# Mutating a minibinder against a bacterial HIT domain-containing protein

The target is a bacterial HIT domain-containing protein, and the sequence used may be just one domain of it.

Target sequence: MSTCPFCHPQLDPSQTIVAENETCYFLMHDREQDVLVGSGVIVPKRHRATTFDLTPSEWRDTYELLHEAKSFLEKMYSPDGYTLGWNVGTASNQTVPHAHLHVIPRYADGPHAGKGLRHWLKRPE

The site combines a strand with accessible backbone, a helix bearing hydrophobic side chains, and an acidic patch. A 63-residue minibinder covers it with an N-terminal loop and two helices.

Starting binder: SNIDFDNLVAFMGRRHLKEAKRQGLSEKVGFERAAAHFKQAVKAGEPGFDADAAVREERRKYQ

Modelled complex:
């Protein structure tokens, strides 16, 4: 039995649909905001297991919604940069089998500023 | 714009309420900080949206 948290985000009172278009949602969860201020995910409304299963129109909608999210996040939080990424497969620790693009604003005075994906993936321990 | 501003003001309320509690401030103070932040962001990005109305509706949850 599994209940996908991204198929029906409106059912989680701590999950907010901040924006949506024809095929995708931009979601922000309360739990993530204590450390990753402004962070969220862009997900297809249809259950697609990985980013490689997205249709071309879902890819286009992801692109369009990402630009809207960036414009909103700039006005709300004035970030200094972004970490954007997909975790695909168990080796990348994809724990929810519904494709989701992490949209993580970064701040010059924030935790781990200056440390990107390669820093963490190349770290000995 | 595809942004759901009613959902947004509710989200910001919950965020600022949690921060107010951490600082020992009332829920009302927390909400009014959220409302100010929301209005600033909406006026900069969506000047045609009635941010005051959205805040009035959400304020009911805090009084």
């Amino acid at each position: 039995m599994s209940t996908c948290p991204f198929c029906h985000p409106q059912l989680d009172p701590s999950q907010t649909i901040v924006a949506e278009n024809e095929t995708c949602y931009f979601l922000m969860h309360d739990r993530e905001q204590d450390v990753l201020v402004g962070s969220g995910v862009i997900v297809p409304k249809r259950h697609r297991a990985t980013t490689f299963d997205l249709t071309p129109s879902e890819w286009r909608d992801t692109y369009e919604l990402l630009h809207e999210a960036k414009s909103f996040l700039e006005k709300m939080y004035s970030p200094d940069g972004y970490t954007l990424g997909w975790n695909v497969g168990t080796a990348s620790n994809q724990t929810v089998p519904h494709a989701h693009l992490h949209v993580i604003p970064r701040y010059a005075d924030g935790p781990h500023a200056g440390k990107g994906l390669r820093h963490w993936l190349k770290r000995p321990e | 714009s595809n942004i759901d501003f009613d959902n947004l003001v509710a989200f910001m309320g919950r965020r600022h309420l949690k921060e107010a509690k951490r600082q020992g401030l009332s829920e009302k103070v927390g909400f009014e900080r959220a409302a100010a932040h929301f209005k600033q962001a909406v006026k900069a990005g969506e000047p045609g949206f009635d941010a005051d109305a959205a805040v009035r509706e959400e304020r009911r949850k805090y009084q």

Every structure and outcome here is computed, and none comes from an assay. Each round is compared with the parent sequence, meaning the best design up to that point.

## Round 1: Phe11 to tyrosine

We begin with tyrosine in place of Phe11, which projects from the binder's first helix onto target Thr16, Met28 and Gln33. Predicted binding is far weaker than the parent's. No reliable pose emerges, so it is only a guess that the added hydroxyl is costly to bury.

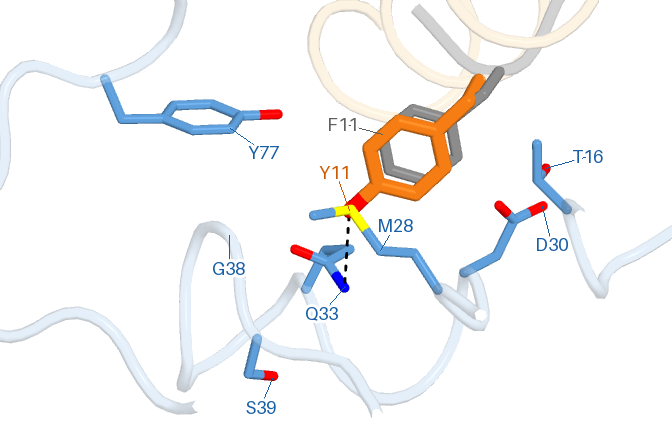
Phe11 (gray) to tyrosine (orange), with target residues including Thr16, Met28, Gln33 and Tyr77 in blue. Only one of the repeated predictions is pictured each time, with dashes for its possible hydrogen bonds; the description keeps to bonds found in a majority of the models.

## Round 2: Phe11 to histidine

Histidine in place of Phe11 offers the same three target residues a smaller, polar ring. In the prediction, this strongly disfavors binding. The complex is uncertain, but the result suggests that an aromatic ring alone is insufficient.

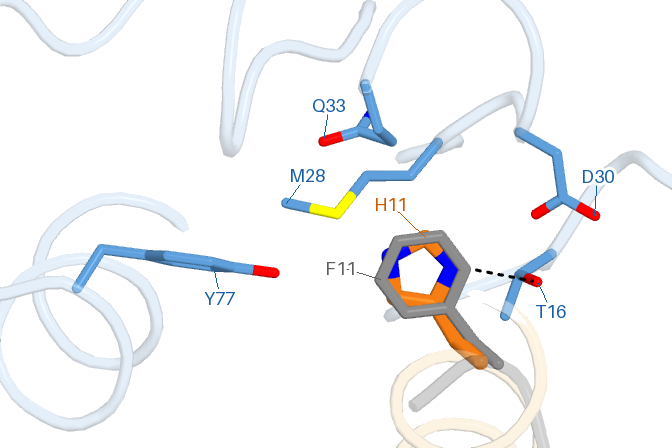
Phe11 to histidine, with target Thr16, Met28 and Gln33.

## Round 3: Ser1 to phenylalanine, Asp4 to tyrosine, Lys18 to methionine, Ala44 to serine

Among these four binder residues, Ser1 grazes target Glu68, Asp4 pairs backbones with target Val18, Lys18 forms a salt bridge with target Asp34, and Ala44 has no consistent partner. The variant is expected to bind much worse. Without a dependable pose, we cannot apportion the blame.

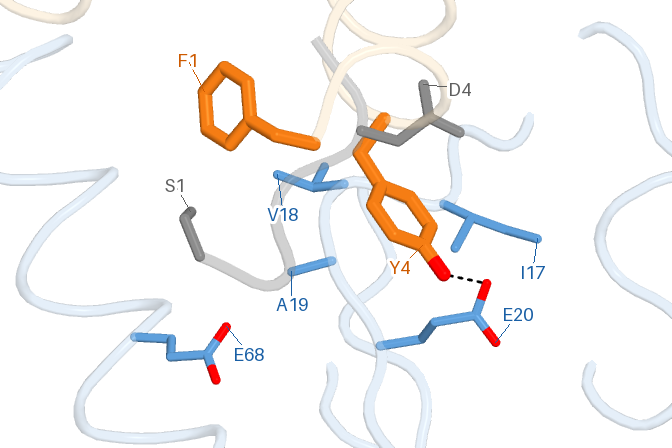
Asp4 to tyrosine and Ser1 to phenylalanine, with target Val18, Glu20 and Glu68.

## Round 4: Ile3 to alanine

Alanine in place of Ile3 shortens a binder loop residue that rests on target Phe72. With this mutation, predicted binding is severely compromised. The binder's placement is uncertain, though a methyl group is presumably too short to cover the ring.

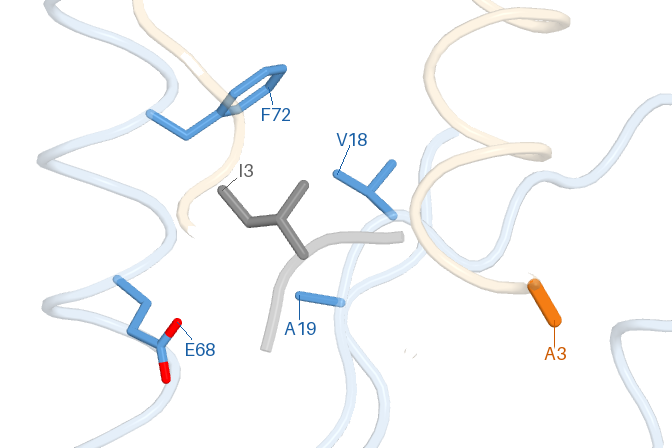
Ile3 to alanine, overlaid on the parent's pose, with target Val18 and Phe72.

## Round 5: Ile3 to arginine

Arginine in place of Ile3 tests a long, charged side chain at that contact with target Phe72. Computed binding is far weaker than the parent's. There is no trustworthy pose, but charge probably suits this hydrophobic spot poorly.

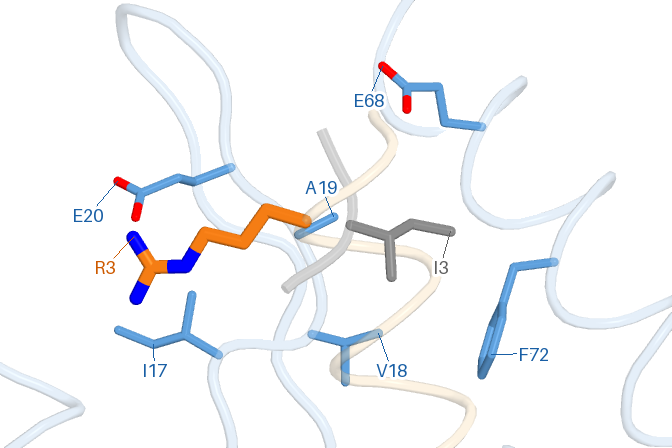
Ile3 to arginine, overlaid on the parent's pose, with target Glu68 and Phe72.

## Round 6: Asp4 to phenylalanine, Arg15 and Lys18 to histidine, Gly45 to glutamine

In the parent, Asp4 pairs with target Val18, Arg15 contacts target Gln33, both Arg15 and Lys18 bridge to target Asp34, and Gly45 brushes target Lys75. Together, the mutations are predicted to disfavor binding heavily. Losing both salt bridges could contribute, but the structure is too uncertain to tell.

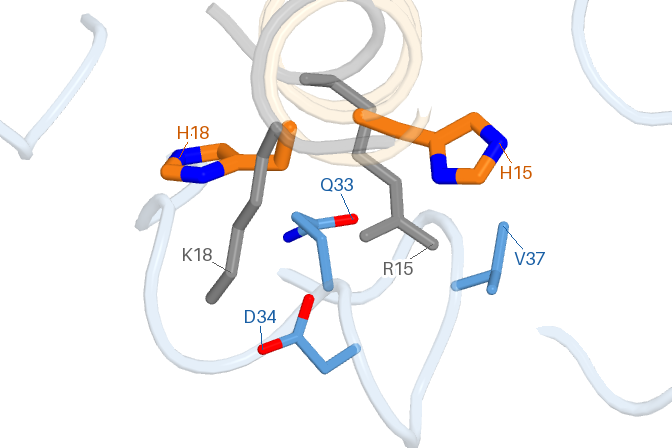
Arg15 and Lys18 to histidine, overlaid on the parent's pose, with target Gln33, Asp34 and Val37.

## Round 7: Leu8 to valine

Valine in place of Leu8 trims a first-helix residue lying against target Phe72. The variant is expected to bind far better and becomes the parent sequence. Val8 touches the same ring, so the contacts do not explain the gain; perhaps the shorter side chain lets the helix seat more comfortably.

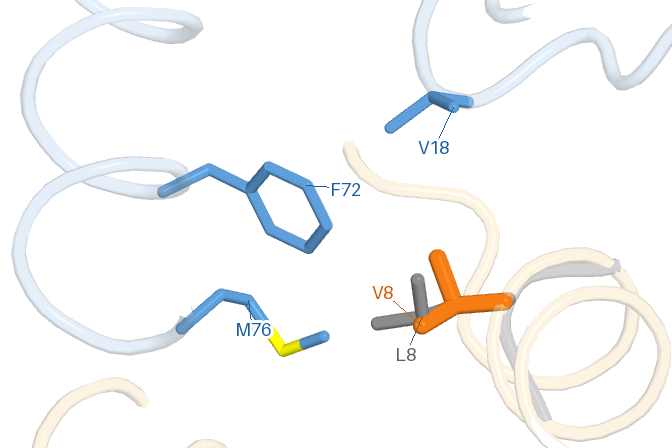
Leu8 to valine, with target Val18, Phe72 and Met76.

## Round 8: Gly45 to leucine

Leucine in place of Gly45 adds a side chain where the binder's second helix only skims target Lys75. Modelled binding is improved, and the mutation is kept. Leu45 lies against target Ser71, Phe72 and Lys75, probably burying more nonpolar surface. Leucine also suits a helix better than glycine does.

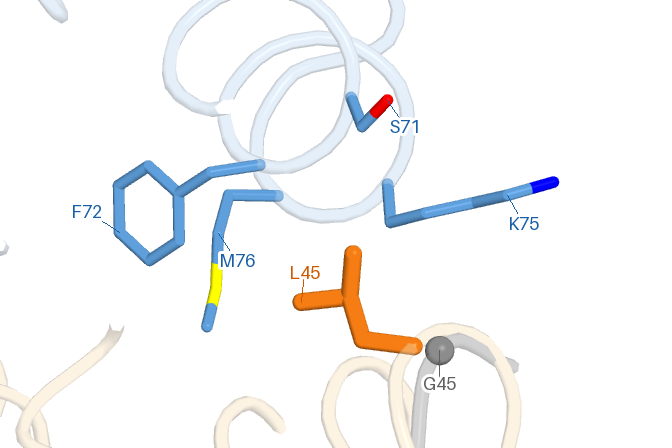
Gly45 to leucine, with target Ser71, Phe72 and Lys75.

## Round 9: Arg15 to methionine

Next is methionine in place of Arg15, which leans on target Gln33, hydrogen-bonds to its backbone and bridges to target Asp34. Predicted binding is stronger than the parent's, so methionine carries forward. Met15 gives up both polar bonds and nestles against target Asp30 and Gln33. Those bonds may not have repaid the cost of stripping water from arginine.

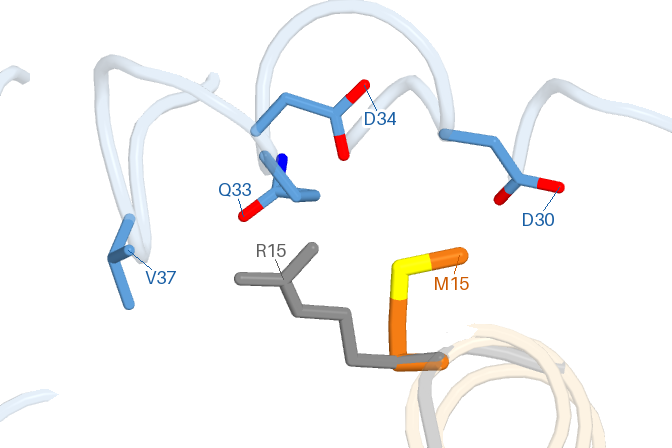
Arg15 to methionine, with target Asp30, Gln33 and Asp34.

## Round 10: Asn2 to alanine, Asp4 and Leu45 to glutamate, Phe11 to tyrosine

Asn2 hydrogen-bonds to target Glu20 and Glu68, Asp4 pairs with target Val18, and Phe11 and Leu45 cover the patches around target Met28 and Phe72, respectively. The combination strongly disfavors computed binding.

Ala2 loses the hydrogen bonds to target Glu68, while Glu4 and Glu45 approach like charges at target Glu20 and Glu68. New bonds form, from Tyr11 to target Gln33 and Tyr77 and from Glu45 to target Ser71 and Lys75, but apparently cannot compensate. Tyr11 is a suspect after round 1, though it is not isolated here.

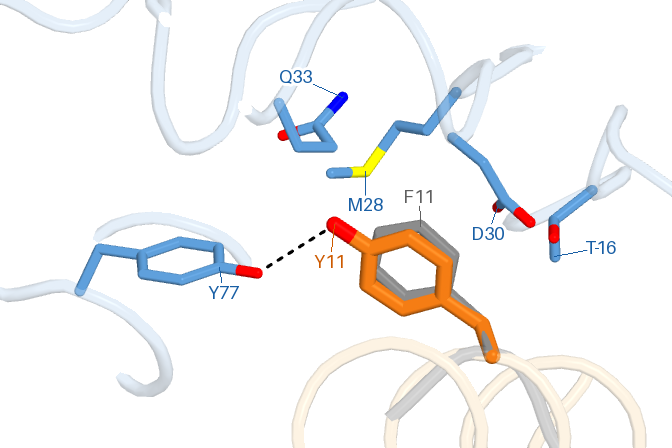
Phe11 to tyrosine, with target Thr16, Met28, Gln33 and Tyr77.

## Round 11: Asp4 to asparagine

Asparagine in place of Asp4 removes the charge from the residue paired with target Val18. The variant is predicted to bind about equally, and the parent stays. The hydrogen bond survives, presumably because it uses only backbone atoms.

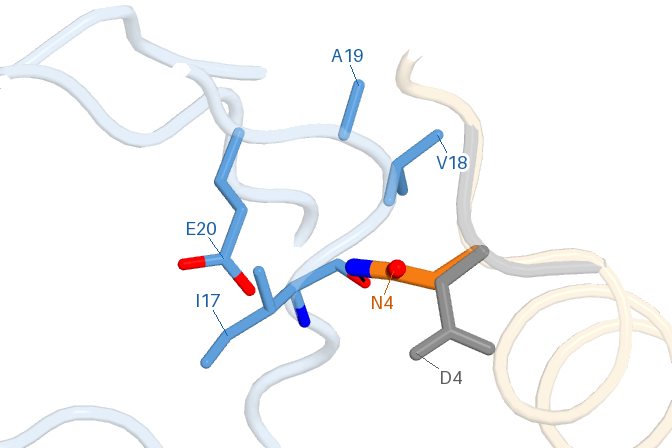
Asp4 to asparagine, with target Ile17, Val18 and Glu20.

## Round 12: Ile3 to methionine

Methionine in place of Ile3 offers target Phe72 an unbranched partner. Expected binding is essentially untouched, and isoleucine remains. Met3 still covers the ring, and Asn2 picks up target Asn21. A sizeable hydrophobic group seems to matter more than its exact shape.

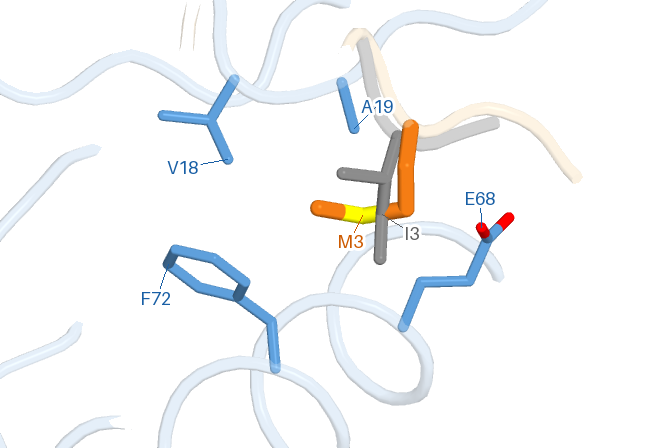
Ile3 to methionine, with target Ala19, Glu68 and Phe72.

## Round 13: Asn7 to aspartate

Aspartate in place of Asn7 alters a first-helix side chain that hydrogen-bonds to the backbone of target Ile17. Modelled binding is much weaker than the parent's. Asp7 only grazes target Thr16 and Ile17, although Val8 gains contact with target Val18. The likely reason is that an amide can donate a hydrogen bond to a backbone carbonyl, whereas a carboxylate cannot.

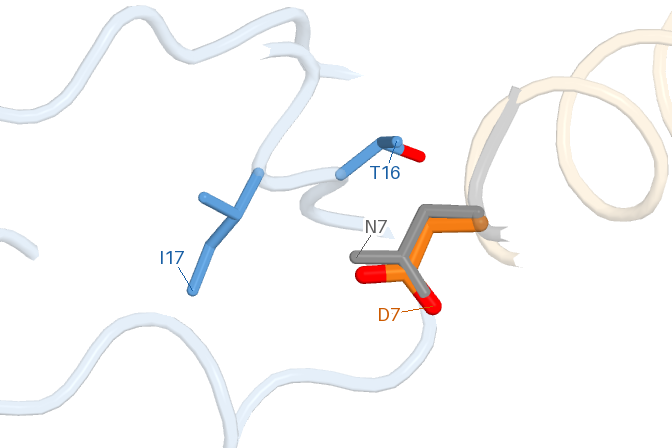
Asn7 to aspartate, with target Thr16 and Ile17.

## Round 14: Met15 to glutamine

Glutamine in place of Met15 makes the contact with target Asp30 and Gln33 more polar. The mutation is computed to be binding-neutral and is not kept. Gln15 still rests on target Gln33 and hydrogen-bonds to target Asp30, whose backbone now bonds to binder Lys18. A flexible, uncharged side chain appears sufficient.

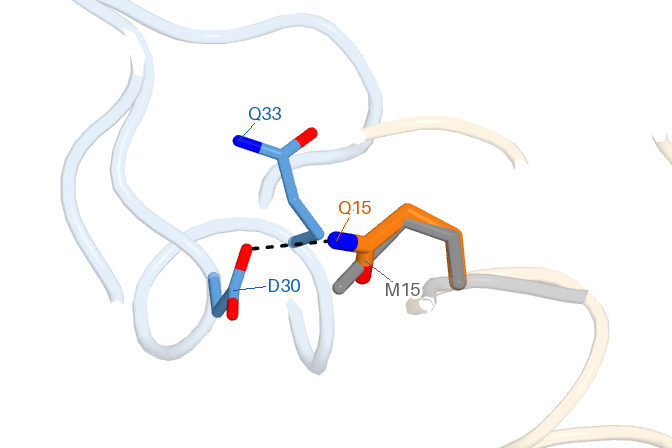
Met15 to glutamine, with target Asp30 and Gln33.

## Round 15: Ile3 to phenylalanine, Asp4 to asparagine, Leu17 and Ala41 to valine

Ile3 touches target Phe72, Asp4 pairs with target Val18, Ala41 meets target Lys75 and Met76, and binder Leu17 makes no lasting contact with the target. The variant is predicted to bind better, and all four mutations enter the parent sequence.

Phe3 additionally reaches target Ala19 and Glu68, Asn4 adds hydrogen bonds to target Glu20 and the Ile17 backbone, and Val41 extends to target Phe72. Binder Val17 stays off the interface. Nearby, Val8 gains target Val18, while Asn2 gains target Asn21 but loses a backbone hydrogen bond with target Glu68. Fuller packing may help, but no single mutation can take the credit.

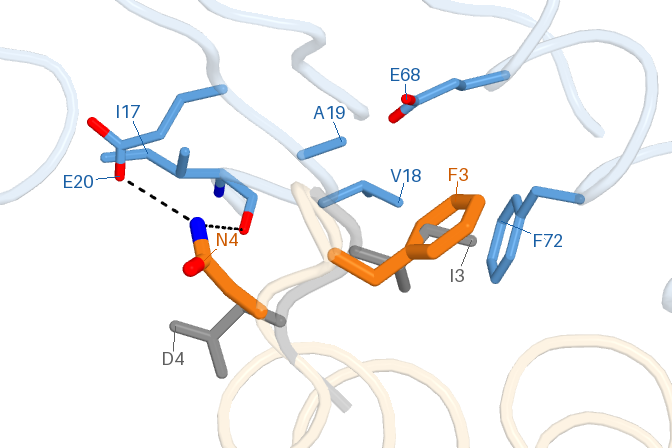
Ile3 to phenylalanine and Asp4 to asparagine, with target Ile17, Ala19, Glu20, Glu68 and Phe72.

## Round 16: Phe3 to isoleucine

Isoleucine in place of Phe3 reverts the residue spanning target Ala19, Glu68 and Phe72. Predicted binding is about unchanged, so Phe3 stays. Ile3 touches only target Phe72 and Val8 loses target Val18, but Asn2 recovers its backbone bond. The previous gain therefore probably lies among the other three mutations.

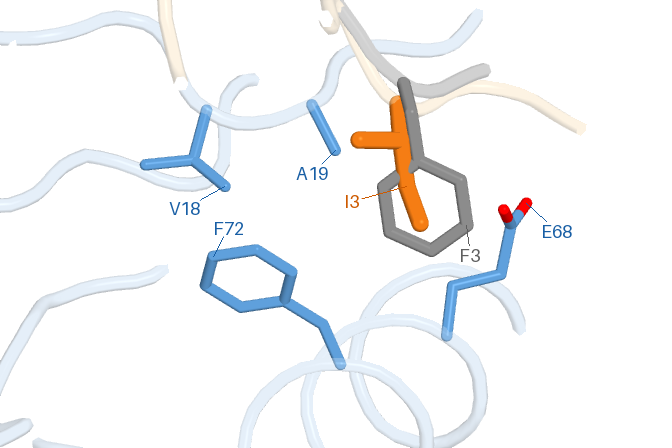
Phe3 to isoleucine, with target Ala19, Glu68 and Phe72.

## Round 17: Phe11 to asparagine

Asparagine in place of Phe11 puts a small amide where the ring meets target Thr16, Met28 and Gln33. Computed binding is weaker than the parent's. Asn11 hydrogen-bonds to target Thr16 and Asp30 but no longer covers target Met28 or Gln33, and Val41 slips off target Phe72. Polar bonds seem a poor exchange for the ring's packing.

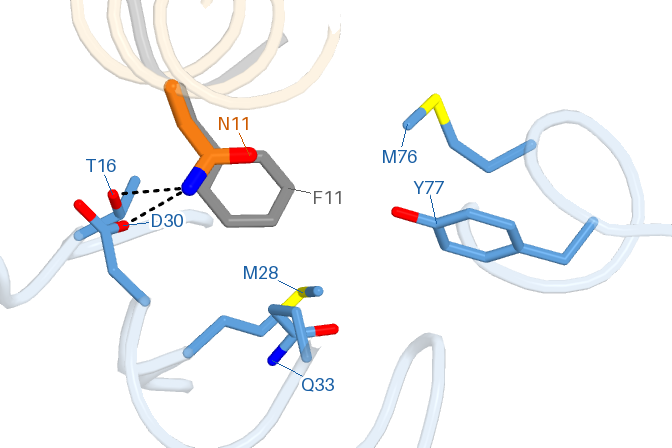
Phe11 to asparagine, with target Thr16, Met28, Asp30 and Gln33.

## Round 18: Phe3 to valine, Arg14 to proline, Lys18 to glutamate, Ala44 to tyrosine

Phe3 spans target Ala19, Glu68 and Phe72, Arg14 bonds to target Thr16 and Asp30, Lys18 bridges to target Asp34, and Ala44 now touches target Lys75. These mutations sharply disfavor predicted binding. Val3 retains only target Phe72, Tyr44 stays on target Lys75, and Pro14 and Glu18 both disengage. Two lost salt bridges and a proline within the helix are plausible causes, though they cannot be separated.

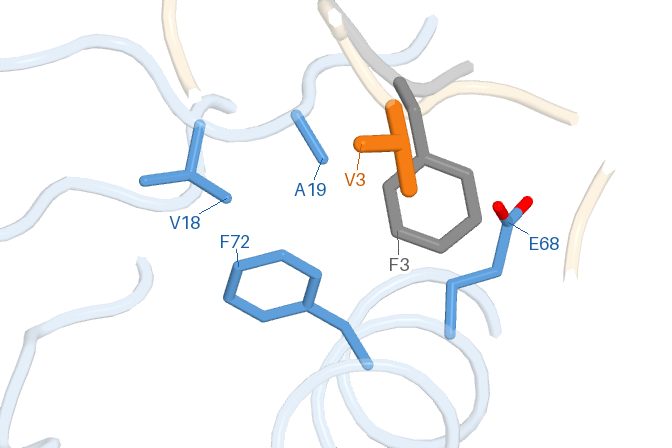
Phe3 to valine, with target Ala19, Glu68 and Phe72.

## The best design and what the target wants

The round 15 variant ranks highest, with predicted binding far stronger than the starting binder's and a confidently modelled interface. It differs from the start by Phe3, Asn4, Val8, Met15, Val17, Val41 and Leu45.

Final binder: SNFNFDNVVAFMGRMHVKEAKRQGLSEKVGFERAAAHFKQVVKALEPGFDADAAVREERRKYQ

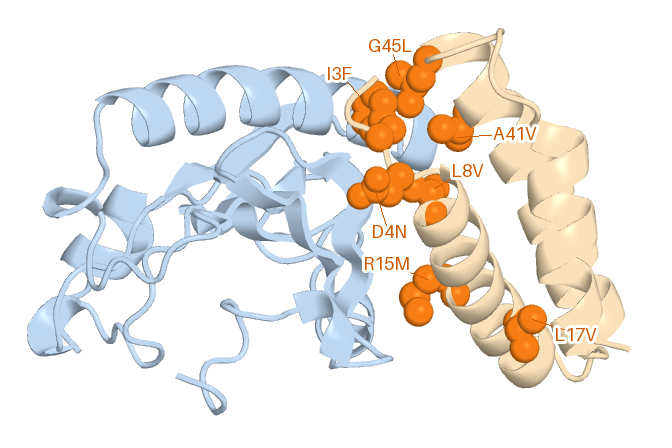
The final complex, with the target pale blue, the binder pale orange and side chains that differ from the start as orange spheres.

The predictions favor a hydrophobic cluster around target Phe72: isoleucine, methionine or phenylalanine at binder position 3, valine over leucine at 8, and leucine over glycine at 45. Beside it, binder Met12, His37 and Val41 cover target Met76, though none is tested alone. Binder position 11 does best with phenylalanine, 7 with an amide facing the target strand's backbone, and 15 with uncharged methionine or glutamine.

The favored design also pairs backbones with that strand through positions 2 and 4, and keeps Arg14 and Lys18 opposite target Asp30 and Asp34, although those salt bridges are tested only in combination. The predictions argue against polar groups at binder position 11, a tiny or charged residue at 3, and aspartate at 7.